Side-chain substitutions in a nanobody against a WbuC cupin protein

The target, a WbuC cupin-fold metalloprotein domain from Lentisphaerota: MKIIDHEKLEELGALAVQAPRKRTHCNLHESLDAPIQRLCVTGEKETVFPPHRHRDKWELSVILKGRASVYIYHEDGSVKESFEMIPGGEALSAIEIPEGIWHNYVFRESGTTLLEVKKGPFTPIAPEDTAPFAGVKPA

The starting binder, a 116-residue nanobody: EVQLVESGGGLVQAGGSLRLFCAASGFTLSDDNTAWLRQAPGKRREWVALIVPDGSTAYADSVKDRFTISRDNAKNTVSLQMNSLKPEDTAIYFCARYDGSIYQLWGQGTQVTVSS

The two are predicted to dock like this:
Amino acid sequence: MKIIDHEKLEELGALAVQAPRKRTHCNLHESLDAPIQRLCVTGEKETVFPPHRHRDKWELSVILKGRASVYIYHEDGSVKESFEMIPGGEALSAIEIPEGIWHNYVFRESGTTLLEVKKGPFTPIAPEDTAPFAGVKPA
Amino acid sequence: EVQLVESGGGLVQAGGSLRLFCAASGFTLSDDNTAWLRQAPGKRREWVALIVPDGSTAYADSVKDRFTISRDNAKNTVSLQMNSLKPEDTAIYFCARYDGSIYQLWGQGTQVTVSS
Repeated sequence: MKIIDHEKLEELGALAVQAPRKRTHCNLHESLDAPIQRLCVTGEKETVFPPHRHRDKWELSVILKGRASVYIYHEDGSVKESFEMIPGGEALSAIEIPEGIWHNYVFRESGTTLLEVKKGPFTPIAPEDTAPFAGVKPA
Repeated sequence: EVQLVESGGGLVQAGGSLRLFCAASGFTLSDDNTAWLRQAPGKRREWVALIVPDGSTAYADSVKDRFTISRDNAKNTVSLQMNSLKPEDTAIYFCARYDGSIYQLWGQGTQVTVSS
């Protein structure tokens, strides 16, 4: 049994602040071979999430703590649409991003945590599927 | 200053074996993912193997059961054992630091040529 309670979220926040990239992960999936990947990603406002796509994987993101923006991009790097994510609030609590869609997240509060669910098994993103236009990151 | 340096490439006959090495300086390899990728002539760069901080590994289908990635934390190196090599394994092999979203740092590459 794996539990993500308030104490765990505070722990992840403290780890993220101390990390060189201001980001930490907590894996809920058993291994890289798991048929469904489940993990928490915790970060800071300065944490960098470059735009990327998963060619053959949907991605469900659920915000557990804090506040985030999600950006959807055209192939040329321009912003197609954006959404705000806040737990249990007036903004989105969750978003499922279809396969092949360029996207990223911007954390708007310290200790923001997303629960991500993705099709498994784990495969690293191909270099061409991490956007060379990372400098197009909205504020 | 951070850097990755590949070595161990060369010419080998089909069916042979070769071991590549990737040495890191300026950072600790076990703090992040390390990937091996390859680029064949006229092809896009593709990943072949990955090792994550806890020691778990993943392989591309084309090399599964033939290639083995391993990490030596004491030497701060990652290696790729390549067995049963085929002409289609001919490529420049790169090691890279991979954070789950982006390849942050690349080595210069080492050439592997598999003759028929």

The starting site lay on the target's loop from Phe122 to Thr130, its Leu32 and Pro50, and its Arg21 and Arg23. The nanobody met it with all three CDR loops and several framework residues. Numbering is sequential along each chain and follows no antibody scheme. All structures, gains and losses described here were computed, not measured. Each variant was made from the running best, initially the starting binder, and compared with it.

The first variant changed Leu50 to Trp in CDR2, and the predicted verdict was destabilizing for binding. Leu50 had packed against target Phe122. The bulky indole may have been too large for that space, but the variant had no reliable pose in which to check.

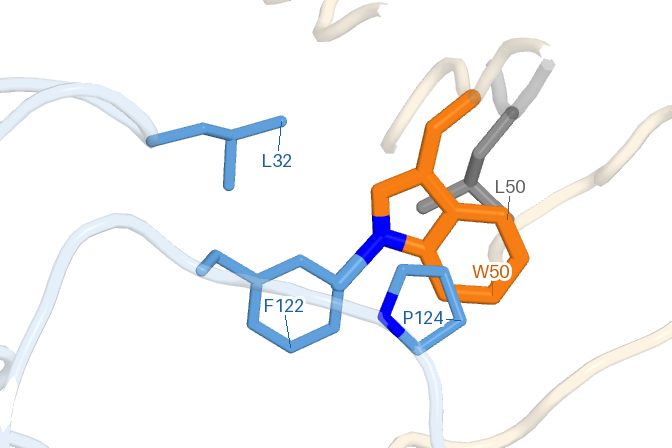
Leu50 to Trp near target Leu32, Phe122 and Pro124, with the old side chain gray, the new one orange and target residues blue. Throughout, dashed lines are the polar contacts of just the one model drawn; the text goes by what most predictions agree on, which may be fewer bonds.

With Ser56 to Leu, also in CDR2, the binder was predicted to grip the target worse. The serine had rested against target Leu32. Leucine would seem a natural partner for another leucine, yet no dependable complex emerged, leaving the loss unexplained.

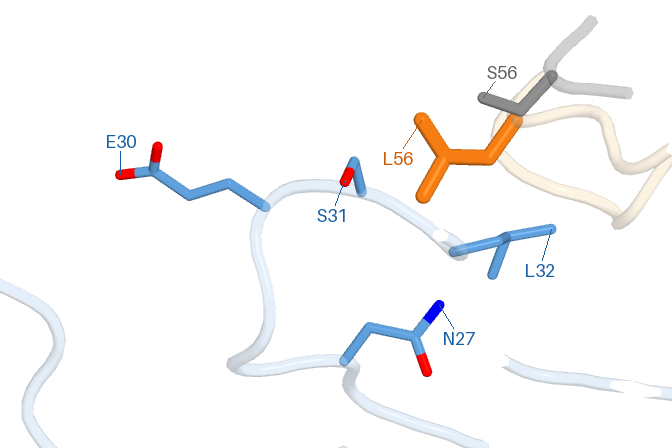
Ser56 to Leu near target Glu30, Ser31 and Leu32.

When Asp32 to Thr in CDR1 was combined with Arg97 to Tyr and Tyr98 to Asp in CDR3, predicted affinity decreased. Asp32 had formed a salt bridge with target Arg21, while Arg97 sat unfavorably near that same positive charge. Tyr98 had packed on target Pro124 and hydrogen-bonded to the backbone of Ile125. The pose became uncertain; losing the salt bridge and ring may have outweighed any relief from repulsion.

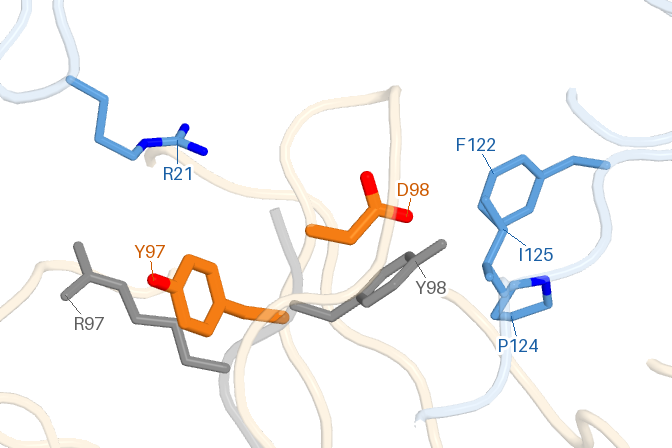
Tyr98 to Asp and Arg97 to Tyr near target Arg21, Pro124 and Ile125.

Asp32 to Glu, with Ser101 to Thr and Tyr103 to Val in CDR3, was a computed regression from the running best. Ser101 had hydrogen-bonded through its backbone to target Thr130. Tyr103 had packed on target Ile125 and Pro127 and bonded to the Ile125 backbone. Valine was the least conservative replacement, but without a trustworthy pose or separate variants, the cause stayed open.

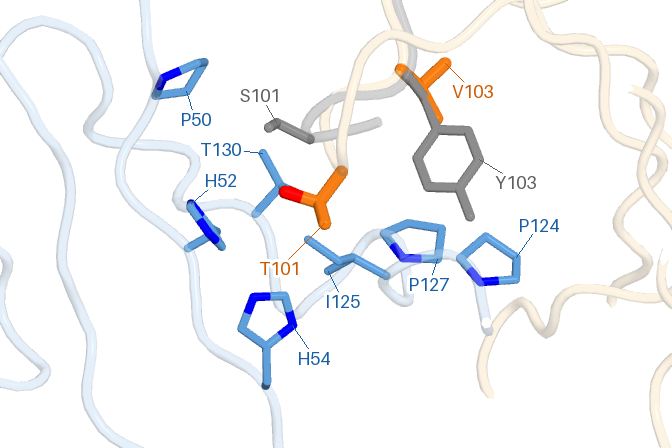
Ser101 to Thr and Tyr103 to Val, laid onto the earlier design's pose near target Ile125, Pro127 and Thr130.

Tyr98 to Trp appeared to impair modelled binding, and the binder could not be placed with confidence. Tryptophan kept an aromatic ring but changed its shape and dropped the hydroxyl, which suggested that aromatic character alone was insufficient beside target Pro124 and Ile125.

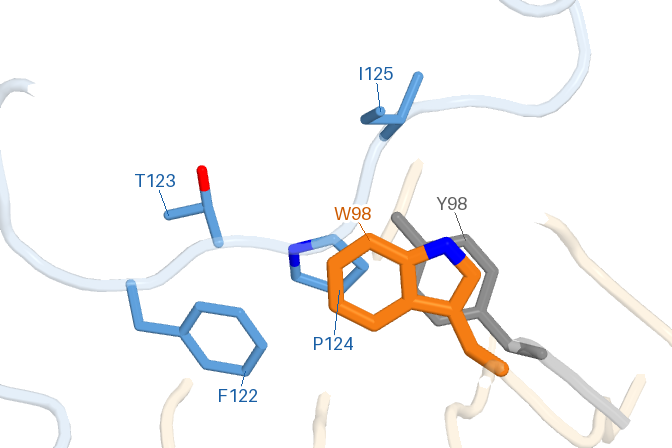
Tyr98 to Trp beside target Phe122 through Ile125.

Ser56 to Tyr greatly improved predicted affinity. Where serine had reached only target Leu32, tyrosine also packed on Asp33 and Phe122 and hydrogen-bonded to the Phe122 backbone. Elsewhere, binder Arg44 gained a salt bridge with target Glu128, and binder Leu50 reached target Pro124. A ring with a polar tip probably helped by spanning two target loops. This became the running best.

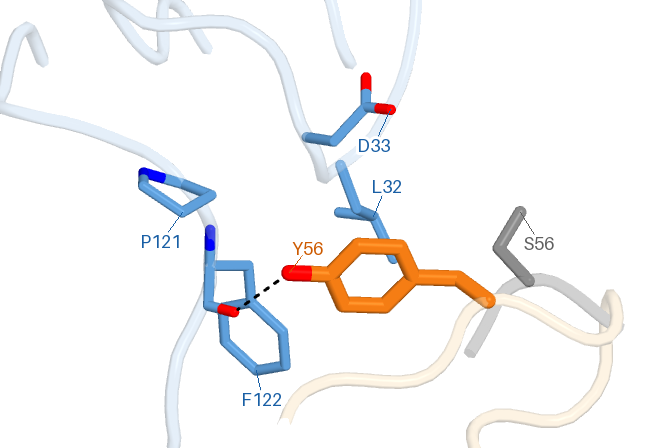
Ser56 to Tyr among target Leu32, Asp33, Pro121 and Phe122.

For Tyr103 to Lys, the computed verdict was strongly destabilizing, and no convincing pose remained. A flexible, charged chain was presumably a poor substitute for a flat ring lying against target Ile125 and Pro127.

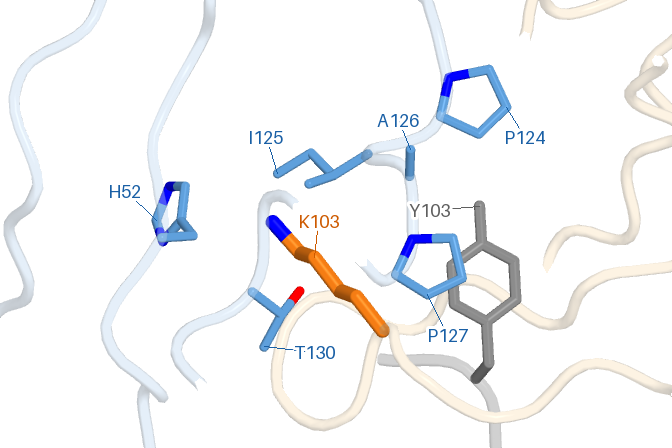
Tyr103 to Lys near target Pro124 through Pro127.

With Val52 to Leu in CDR2, Tyr56 to Ser and Tyr103 to Phe, the modelled binder gripped worse. Position 52 still packed on target Leu32, but position 56 lost its hold on target Asp33 and Phe122. Phe103 packed on target Pro124 and Pro127 but, lacking a hydroxyl, made no bond to Ile125. Binder Asp99 lost a salt bridge to target Arg21 and gained a backbone bond to Arg23. Undoing the helpful Tyr56 could have accounted for the decline, so the cost of Phe103 was unclear.

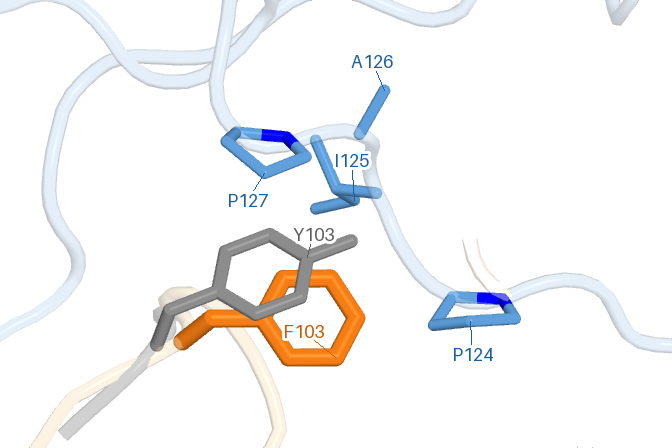
Tyr103 to Phe along target Pro124 through Pro127.

After Tyr98 to Val, expected affinity fell sharply. The complex was too uncertain to interpret, though a short, branched side chain seemed unlikely to replace both the packing on target Pro124 and the bond to Ile125.

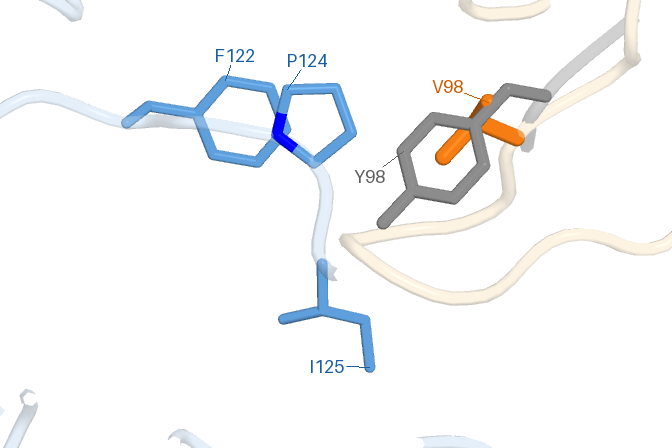
Tyr98 to Val near target Phe122, Pro124 and Ile125.

Tyr56 to Ile was a large predicted regression and yielded no credible pose. Isoleucine had no polar group to bond with the target's Phe122 backbone. Together with the earlier leucine, it suggested that hydrophobic bulk alone did not suit this position.

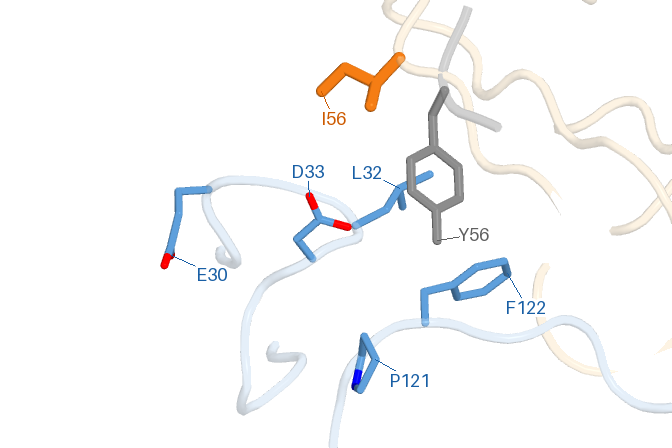
Tyr56 to Ile near target Leu32, Asp33 and Phe122.

Ala58 to Gly in CDR2, with Asp99 to Leu and Tyr103 to Ser in CDR3, appeared to impair computed binding severely. Ala58 had only grazed target Phe122 and Thr123, and glycine made no lasting contact. Leu99 packed on target Arg23 but gave up the salt bridge to Arg21, while Ser103 merely brushed the loop that tyrosine had held. The binder shifted, losing the contacts of its Tyr56 with target Phe122 and its Ser101 bond to target Thr130. New framework contacts evidently did not compensate.

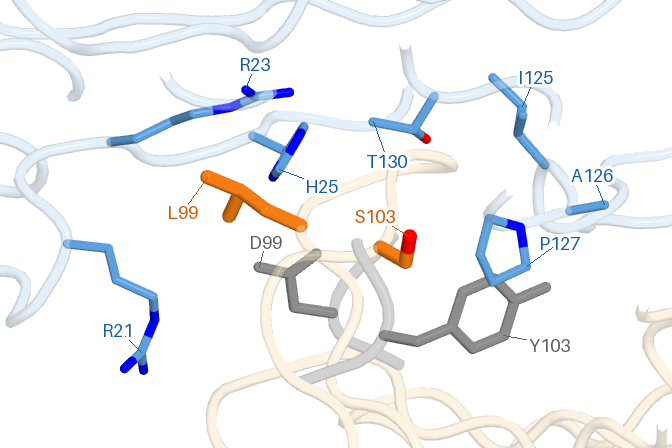
Tyr103 to Ser and Asp99 to Leu near target Arg21, Arg23, Ile125 and Pro127.

Tyr56 to Glu, with Gly100 to Phe and Ser101 to Arg in CDR3, improved predicted affinity. Glu56 let go of target Asp33 and Phe122 but packed on Ser31 and Leu32, bonding to the Leu32 backbone. Gly100 had made no stable contact, whereas Phe100 packed on target Arg23, His25, Val41 and Phe49. Arg101 gave up serine's hydrogen bond to target Arg23, kept the backbone bond to Thr130, packed and hydrogen-bonded with His52, and formed salt bridges with Glu59 and Glu116.

Filling unused space and pairing with buried strand residues' charges plausibly outweighed the positive charges that now lay close together, binder Arg101 by target Lys118 and binder Arg97 by target Arg21. No substitution could be credited alone, and all three entered the running best.

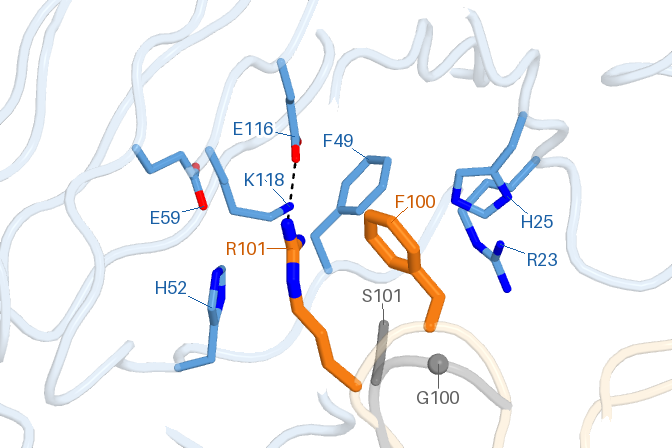
Ser101 to Arg and Gly100 to Phe among target Arg23, Phe49, His52, Glu59 and Glu116.

For Asp32 to Ser, Leu50 to Glu and Tyr103 to His together, the predicted verdict was strongly destabilizing. The variant removed the charge paired with target Arg21, introduced a charge where leucine had packed on target Phe122 and Pro124, and shrank the ring by target Ile125 and Pro127. Any of these could have mattered, and no reliable pose distinguished them.

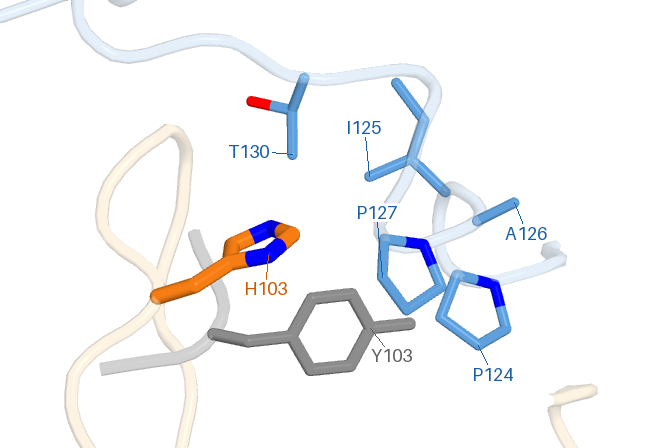
Tyr103 to His, laid onto the earlier design's pose near target Ile125, Pro127 and Thr130.

With Gln104 to Glu in CDR3, the binder was predicted to grip better. Glutamine had scarcely met target Arg21, whereas glutamate formed a salt bridge with it. Because the two side chains are nearly the same shape, the added charge was the likely cause. Glu104 was carried forward.

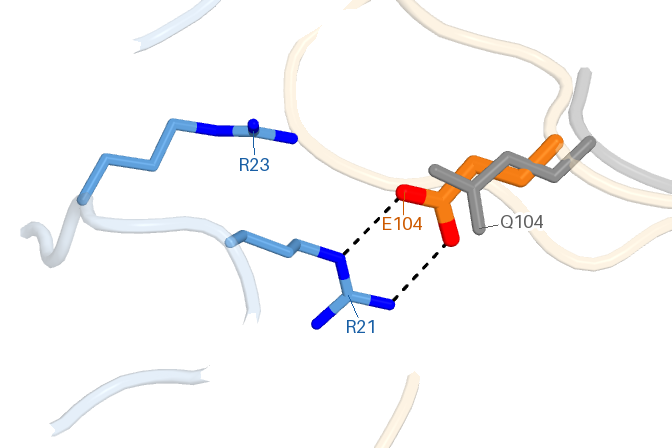
Gln104 to Glu near target Arg21 and Arg23.

When Glu56 to Leu was combined with Tyr98 to Leu and Ile102 to Leu, expected affinity dropped steeply. Leu56 and Leu98 still packed on target Leu32 and Pro124 respectively, but their hydrogen bonds to the target backbone were gone. In CDR3, Leu102 added target His52 and Ile125 to the existing Pro50 contact. Binder Phe100 moved off target Val41, and framework Leu37 and Arg44 lost target Pro127 and Glu128. Extra nonpolar packing apparently could not replace the lost anchors.

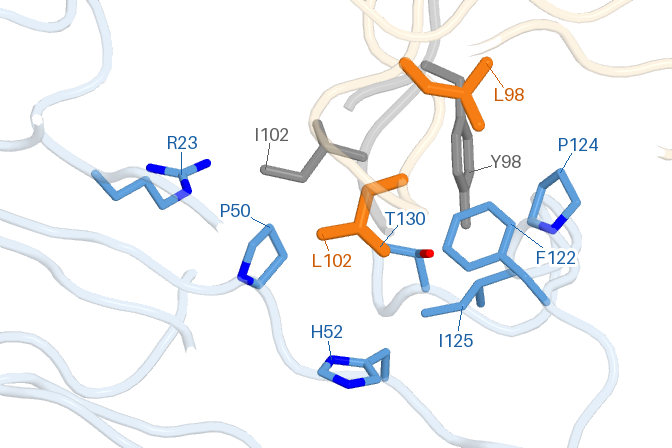
Ile102 to Leu and Tyr98 to Leu near target Pro50, His52, Pro124 and Ile125.

The overall best carried Ser56 to Glu, Gly100 to Phe, Ser101 to Arg and Gln104 to Glu. Its modelled interface was confident, and its predicted binding was far better than the start's.

Its sequence: EVQLVESGGGLVQAGGSLRLFCAASGFTLSDDNTAWLRQAPGKRREWVALIVPDGETAYADSVKDRFTISRDNAKNTVSLQMNSLKPEDTAIYFCARYDFRIYELWGQGTQVTVSS

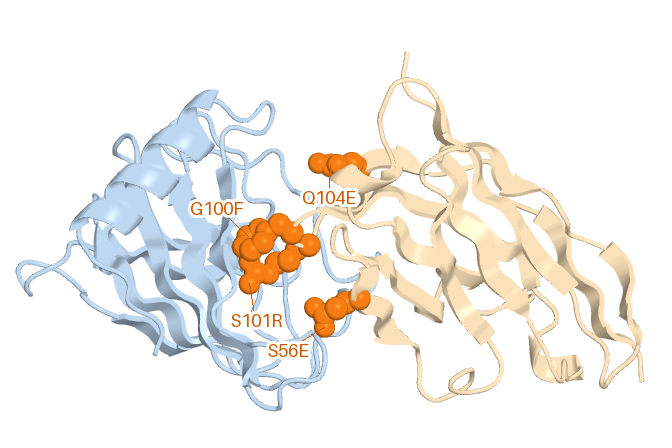
The final complex, with the target pale blue, the binder pale orange and side chains differing from the start as orange spheres.

The predictions favored tyrosines at binder positions 98 and 103, combining ring packing on the target's proline-rich loop with hydrogen bonds to its Ile125 backbone. Every variant replacing either fared worse. Binder Leu37, Trp47, Leu50 and Trp106 supplied nonpolar packing along that loop. Position 56 did best with a side chain able to reach and hydrogen-bond to target backbone: tyrosine on its own, or glutamate alongside the CDR3 changes.

The models also favored acidic binder residues at 32, 99 and 104, facing target Arg21 and Arg23. As a pair never tested separately, they favored an aromatic residue at 100 against target Val41 and Phe49 and a long, positive one at 101 reaching target Glu59 and Glu116. They argued against leucine or isoleucine at 56, tryptophan at 50, and trading well-placed hydrogen bonds for hydrophobic bulk.